# Shaping a minibinder against a Parvularcula SRPBCC protein

The target is an SRPBCC domain-containing protein from Parvularcula, and its sequence here may cover just one domain. The binding site combines a stretch of helix with neighboring loops.

Target sequence: MQRSILTSTLALTALGIASAEVVTASDTGFKLKHEAVSPLAPDALWERLMEPSEWWDGAHSYSGDAANLSMEDSAGSYWREDWEGGSVIHGQILTVMKGKQLVLSAPFGPLHATGAECIWTIILAPAEGGGTKISSTHTVAGSEGTGLQELAGPVDFVMGNGIMRLAEAP

The starting binder, a helical protein of 63 residues: SEVKREETKQDMLWIYATLKQRAPDDAESQALLRRAAEYLEELETTDDIEEVRREFFAVARRV

Co-folded model of the target and the binder:
Amino acid sequence: MQRSILTSTLALTALGIASAEVVTASDTGFKLKHEAVSPLAPDALWERLMEPSEWWDGAHSYSGDAANLSMEDSAGSYWREDWEGGSVIHGQILTVMKGKQLVLSAPFGPLHATGAECIWTIILAPAEGGGTKISSTHTVAGSEGTGLQELAGPVDFVMGNGIMRLAEAP
Amino acid sequence: SEVKREETKQDMLWIYATLKQRAPDDAESQALLRRAAEYLEELETTDDIEEVRREFFAVARRV
């Protein structure tokens, strides 16, 4: 049996250069890659990254309101959502290297109840002209029958949208 | 446009897949999920993407 690798690239901003790519996808997992360039310097972009209420699209949250999202800048803390009707841990922070790297265990959205292992890695590096290059990968692995192949497209779109919004100057 | 349709489809699929996992197993919730799935099908051929999206979200909010 031959496994097909589906790759799509989307460049999508008036101010930065961005790409999105489903690197691999199968029923047992997928890998996504997103890149963008922000005019913000690495330290400023890091501060923005730590405030998901300022950049995450609330349409992709349980409460519908991004103001209910929060994150703390330390390993073992959470990217969480809290509202009158409930609370969700969207991800747990595994690594913080301030201004440089964030790693989360992050079963966002439809991944939440799948039991899949979901690792989201965000790397910030200086870009020419004083801005920052954002490199984002998602690695998802799980059991057959979970439907992960069908989730790669929607997850690629939502996470790519998030990275594009992160890259924008406020 | 076809770019708008594809983006709307992915957005709706995210939401639908999330709702399918969290929705209660009662008749009303499952009927609402079926209605949401019907709008996903309608999206494929509609000339009015924004109306189908709006109707989908109205159903999704009730799940």

Every structure and binding effect here, however plausible, is computed rather than measured. Each variant is made from the best design so far, called the baseline, and compared with it.

## Along the binder's first helix

The binder's Glu7 rests against the target's Phe157. Can you say whether the binder attaches better after Glu7Gln? No, it is predicted to attach far less well, and no reliable pose emerges. Glutamine keeps the size but drops the negative charge, so that charge may matter, although the Phe157 contact does not explain why.

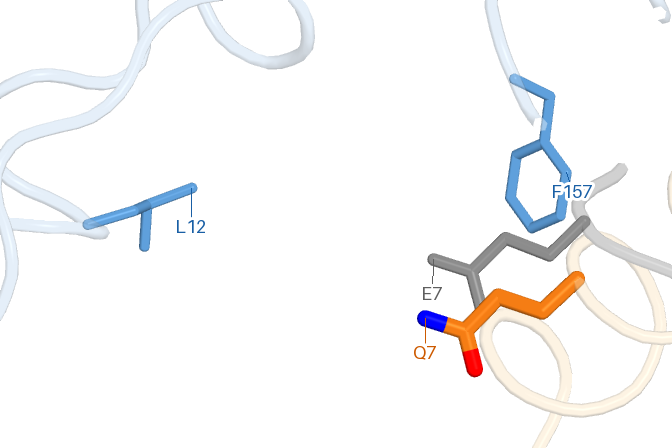
Glu7Gln near the target's Leu12 and Phe157, with the old side chain gray, the new one orange and target residues blue. Throughout, dashed lines are the polar contacts of just the one model drawn; a bond that most other predictions lack is treated as absent in the text.

The binder's Gln10 lies against the target's Gly153, Pro154 and Phe157, and its Leu13 meets Pro154. Is Gln10Thr+Leu13Phe worth making? Probably not; binding is predicted to fall sharply, and the binder's placement becomes uncertain. Threonine has less reach and phenylalanine needs more room, but neither can be blamed individually.

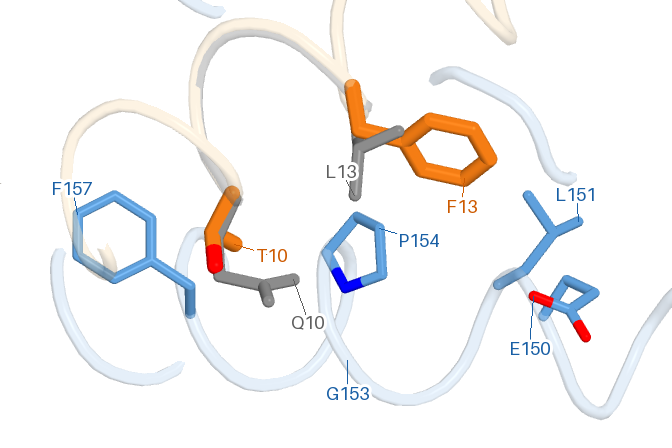
Gln10Thr+Leu13Phe overlaid on the baseline pose, with the target's Gly153, Pro154 and Phe157.

The binder's Thr18 touches Tyr62 and Gly109 in the target's loops. Is binding stronger or weaker with Thr18Glu? Neither; it is modelled as about equal. Glutamate stays against Tyr62 and hydrogen-bonds to it, but loses Gly109. Gain and loss may cancel, and the baseline keeps threonine.

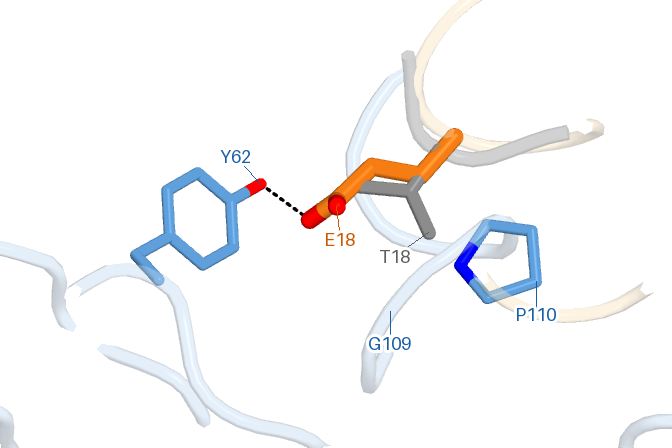
Thr18Glu with the target's Tyr62, Gly109 and Pro110.

The binder's Gln21 leans on the target's Pro110 and hydrogen-bonds to its backbone. How does Gln21Arg alter the interaction? The predicted interaction is greatly diminished, with no dependable pose. Arginine can donate hydrogen bonds too, but it is longer and charged, and perhaps cannot reproduce glutamine's fit against this loop.

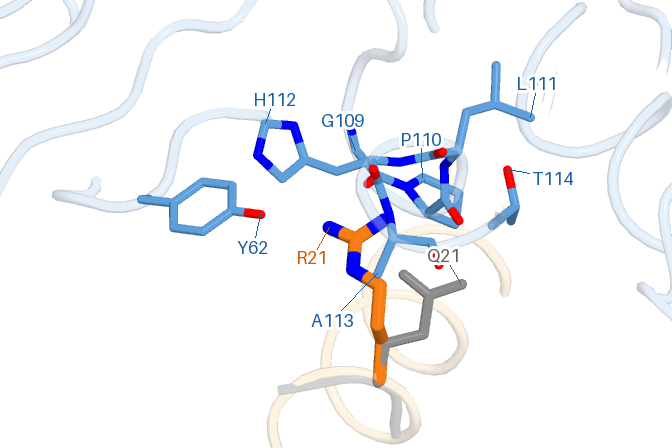
Gln21Arg overlaid on the baseline pose, with the target's Tyr62 and the loop from Gly109 to Thr114.

## Around the target's Pro110 and Pro154

The binder's Leu13 has one partner, the target's Pro154. Is the effect of Leu13Trp on affinity positive, negative or null? The computed effect is strongly negative, and the complex has no clear arrangement. Aromatic rings often sit well on proline, but a large, rigid one may not fit here. That would agree with the earlier variant carrying Phe13.

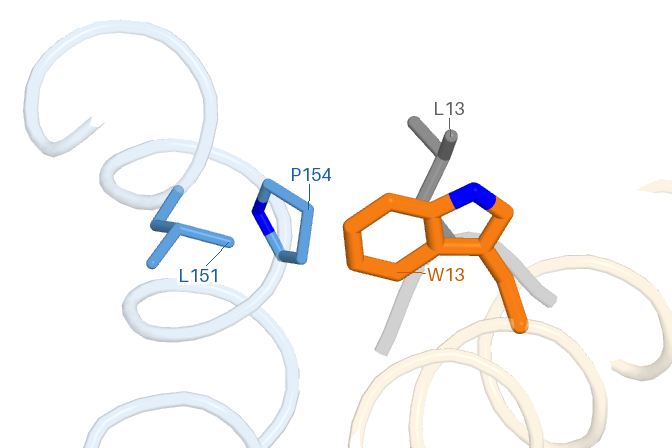
Leu13Trp with the target's Leu151 and Pro154.

One helical turn along, the binder's small Ala17 reaches only the target's Pro110. Does the binder attach better after Ala17Phe? Yes, it is predicted to attach better. The ring keeps Pro110 and adds Glu150, Leu151 and Pro154, spanning the target's loop and helix. It probably covers nonpolar surface that alanine leaves open, and this variant becomes the baseline.

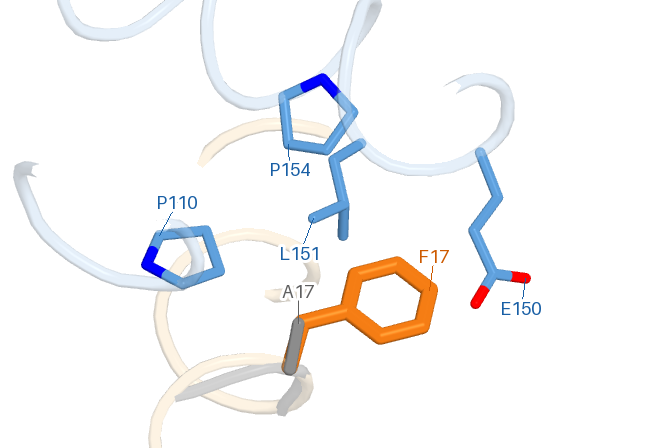
Ala17Phe with the target's Pro110, Glu150, Leu151 and Pro154.

The binder's Trp14 nestles among the target's His60, Phe108, Gly109, Pro110, Pro154, Val155 and Val158. Is Trp14Gln worth a try? Probably not; a steep drop in binding is expected, and no convincing pose is found. The pocket is largely nonpolar, and a slimmer, polar amide likely fills it poorly.

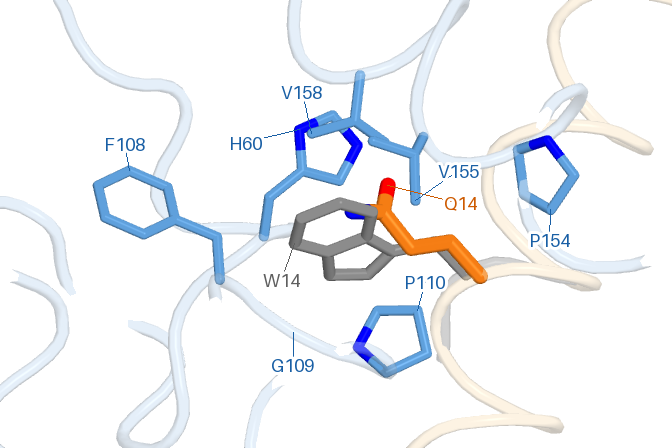
Trp14Gln overlaid on the baseline pose, with the target's His60, Phe108, Pro110, Pro154, Val155 and Val158.

The binder's Leu13 still sits on the target's Pro154. Which word suits binding with Leu13Lys, stronger or weaker? Neither; the prediction is about level. Lysine keeps that contact, presumably through its hydrocarbon stem, while the binder's Phe17 loses its own contact with Pro154. A flexible chain seems tolerable where bulky rings may not be, but leucine stays.

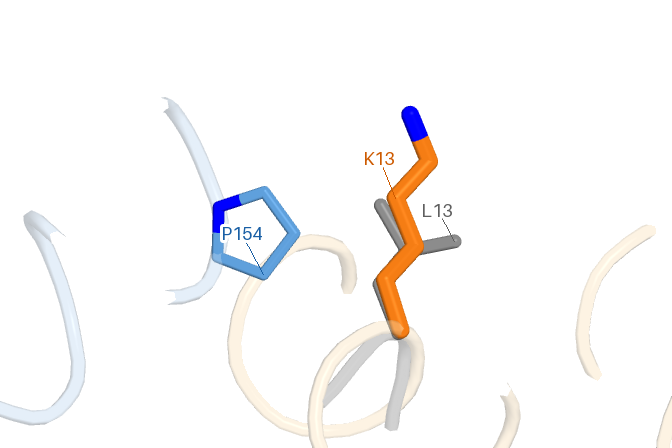
Lys in place of Leu (Leu13Lys) beside the target's Pro154.

In the current baseline, the binder's Gln10 contacts the target's Pro154 and Phe157. What does Gln10Tyr do to the interaction? It is predicted to be much diminished, and the binder has no trustworthy position. Although a ring could in principle stack on Phe157, it may be too wide for this spot against the target's helix.

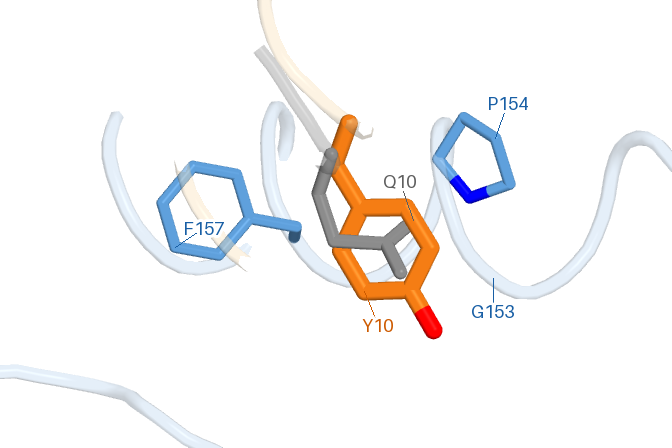
Gln10Tyr with the target's Gly153, Pro154 and Phe157.

The binder's Trp14 occupies the pocket between the target's loops and helix, while Phe57, on the binder's third helix, grazes the target's Ala59. Is the effect of Trp14Val+Phe57Leu on affinity positive, negative or null? Negative, by a wide computed margin, with the pose unresolved. Valine is nonpolar but much smaller than tryptophan, so an underfilled pocket is plausible. A contribution from Phe57Leu cannot be excluded.

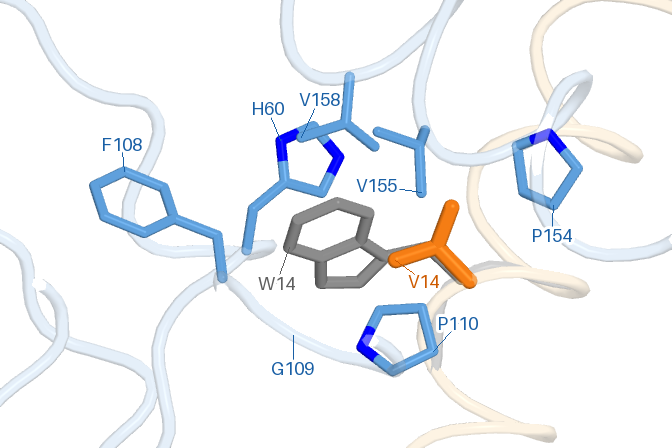
Trp14Val overlaid on the baseline pose, with the target's His60, Phe108, Pro110, Pro154, Val155 and Val158.

Consider again the binder's Gln10, against the target's Pro154 and Phe157. Would you say the binder attaches better after Gln10Trp? No, its predicted attachment is far poorer, and it finds no settled pose. Together with the tyrosine result, this suggests that the position suits a slender side chain better than a broad ring.

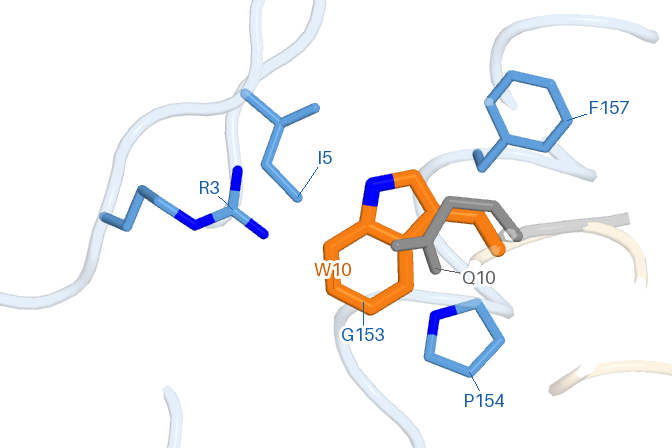
Gln10Trp with the target's Gly153, Pro154 and Phe157, along with Arg3 and Ile5.

The binder's Trp14 touches the target's His60, Phe108 to Pro110, and Pro154, Val155 and Val158, whereas Ala37, on its second helix, has no lasting target contact. Is Trp14Tyr+Ala37Glu worth it? Probably, yes. A gain in binding is predicted, and both substitutions enter the baseline.

Tyrosine gives up Phe108, keeps the other partners and adds a hydrogen bond to the backbone of Gly109. Glu37 remains out of steady contact. A ring that both fills the pocket and bonds to the loop is an appealing explanation, but neither substitution is tested alone.

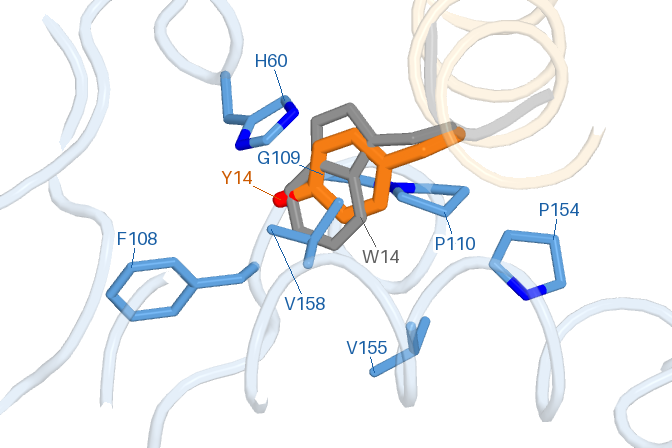
Trp14Tyr with the target's His60, Phe108, Gly109, Pro110, Pro154, Val155 and Val158.

The binder's Tyr14 now sits in that pocket, hydrogen-bonded to the target's Gly109 backbone. Is binding stronger or weaker with Tyr14Gln? It is modelled as much weaker, without a credible pose. Glutamine can also form hydrogen bonds, so that ability apparently cannot replace the ring's broad nonpolar surface.

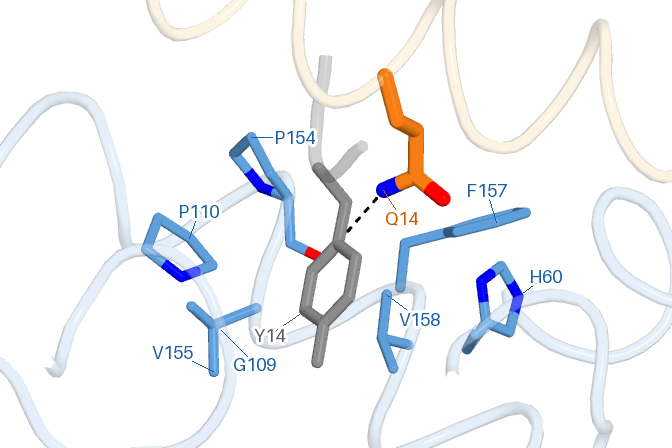
Tyr14Gln with the target's His60, Gly109, Pro110, Pro154, Val155 and Val158.

## Near the target's His60 and Tyr62

The binder's Arg22 lies against the target's Tyr62, and its Arg53, on the third helix, just brushes Ala59. How does Arg22Tyr+Arg53Asn change the interaction? It leaves the predicted interaction essentially unaltered. Tyr22 keeps the Tyr62 contact, while Asn53 has no consistent partner. Either an arginine or a ring may serve against Tyr62, though the paired substitutions could mask each other. Neither is carried forward.

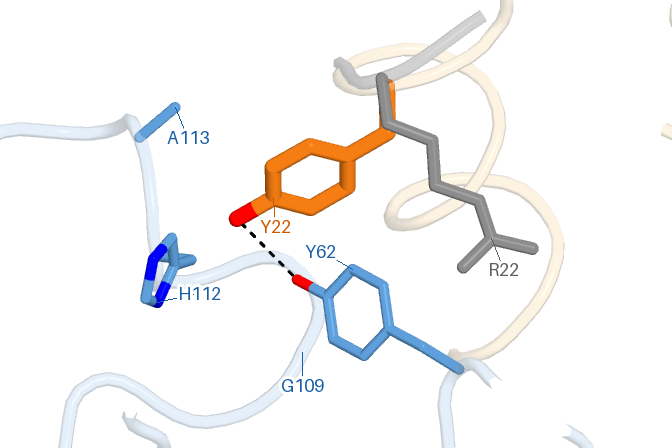
Arg22Tyr with the target's Tyr62, Gly109, His112 and Ala113.

The binder's Asp11 hydrogen-bonds to the target's His60 and touches Phe157. Is the effect of Asp11Ser on affinity positive, negative or null? The computed effect is positive. Serine preserves both interactions and also fits snugly against His60, although the binder's Gln10 loses a contact with Gly153. A small, neutral hydroxyl may be easier to bury here than a carboxylate. Ser11 joins the baseline.

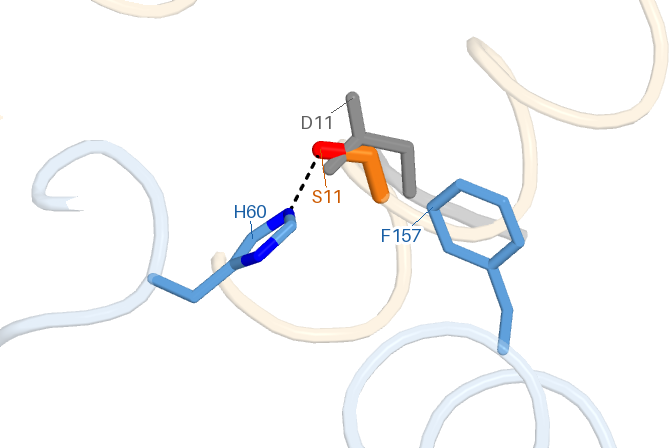
Asp11Ser with the target's His60 and Phe157.

The binder's Tyr14 lies between the target's His60, Gly109 and Pro110 and the helix bearing Pro154, Val155 and Val158. Does the binder attach better after Tyr14Lys? No, it is expected to attach far less well, and its pose becomes doubtful. Lysine removes the ring and would bring a charge into mostly nonpolar surroundings, both likely costs. The baseline keeps tyrosine.

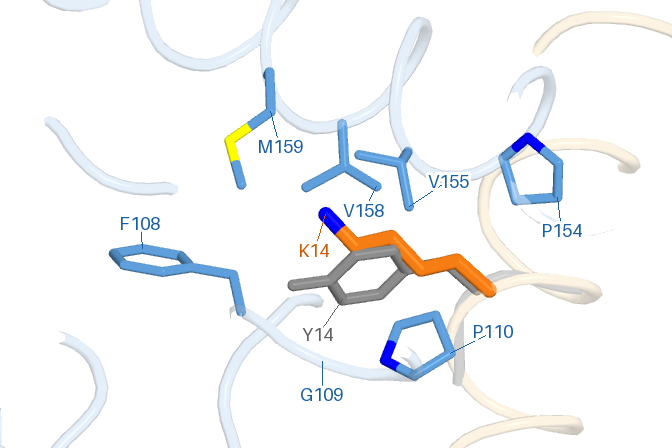
Tyr14Lys overlaid on the baseline pose, with the target's Phe108, Gly109, Pro110, Pro154, Val155 and Val158.

## The whole interface

The best design carries Asp11Ser+Trp14Tyr+Ala17Phe+Ala37Glu. It is predicted to bind far better than the starting binder, with a confidently modelled interface.

Its sequence: SEVKREETKQSMLYIYFTLKQRAPDDAESQALLRRAEEYLEELETTDDIEEVRREFFAVARRV

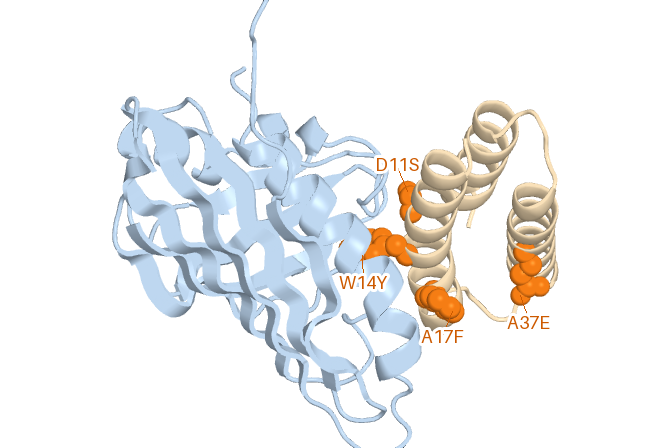
The final complex, with the target pale blue, the binder pale orange and side chains that differ from the start as orange spheres.

So what does this target want? The predictions favor one binder helix laid across the target's loops and helix, centered on aromatic residues at binder positions 14 and 17. Tyr14 occupies the pocket and bonds to the target's Gly109 backbone, while Phe17 bridges Pro110 and the helix around Leu151 and Pro154. At binder position 11, they favor a small, neutral hydrogen-bonding partner for the target's His60.

Around that center, they favor keeping the binder's Glu7 and Gln10 against the target's Phe157, and Gln21 at the Pro110 backbone. Binder position 13 accepts leucine or lysine, and positions 18 and 22, facing the target's Tyr62, show some latitude. The binder's Ile15 also touches His60, and its Phe57 and Arg61 meet the target's Ala59, though their individual value is untested.

The predictions argue against glutamine or lysine at binder position 14, and probably valine too, as well as glutamine at 7, arginine at 21 and large rings at 10 or 13. Aromatic bulk is favored only where the target appears to have room for it.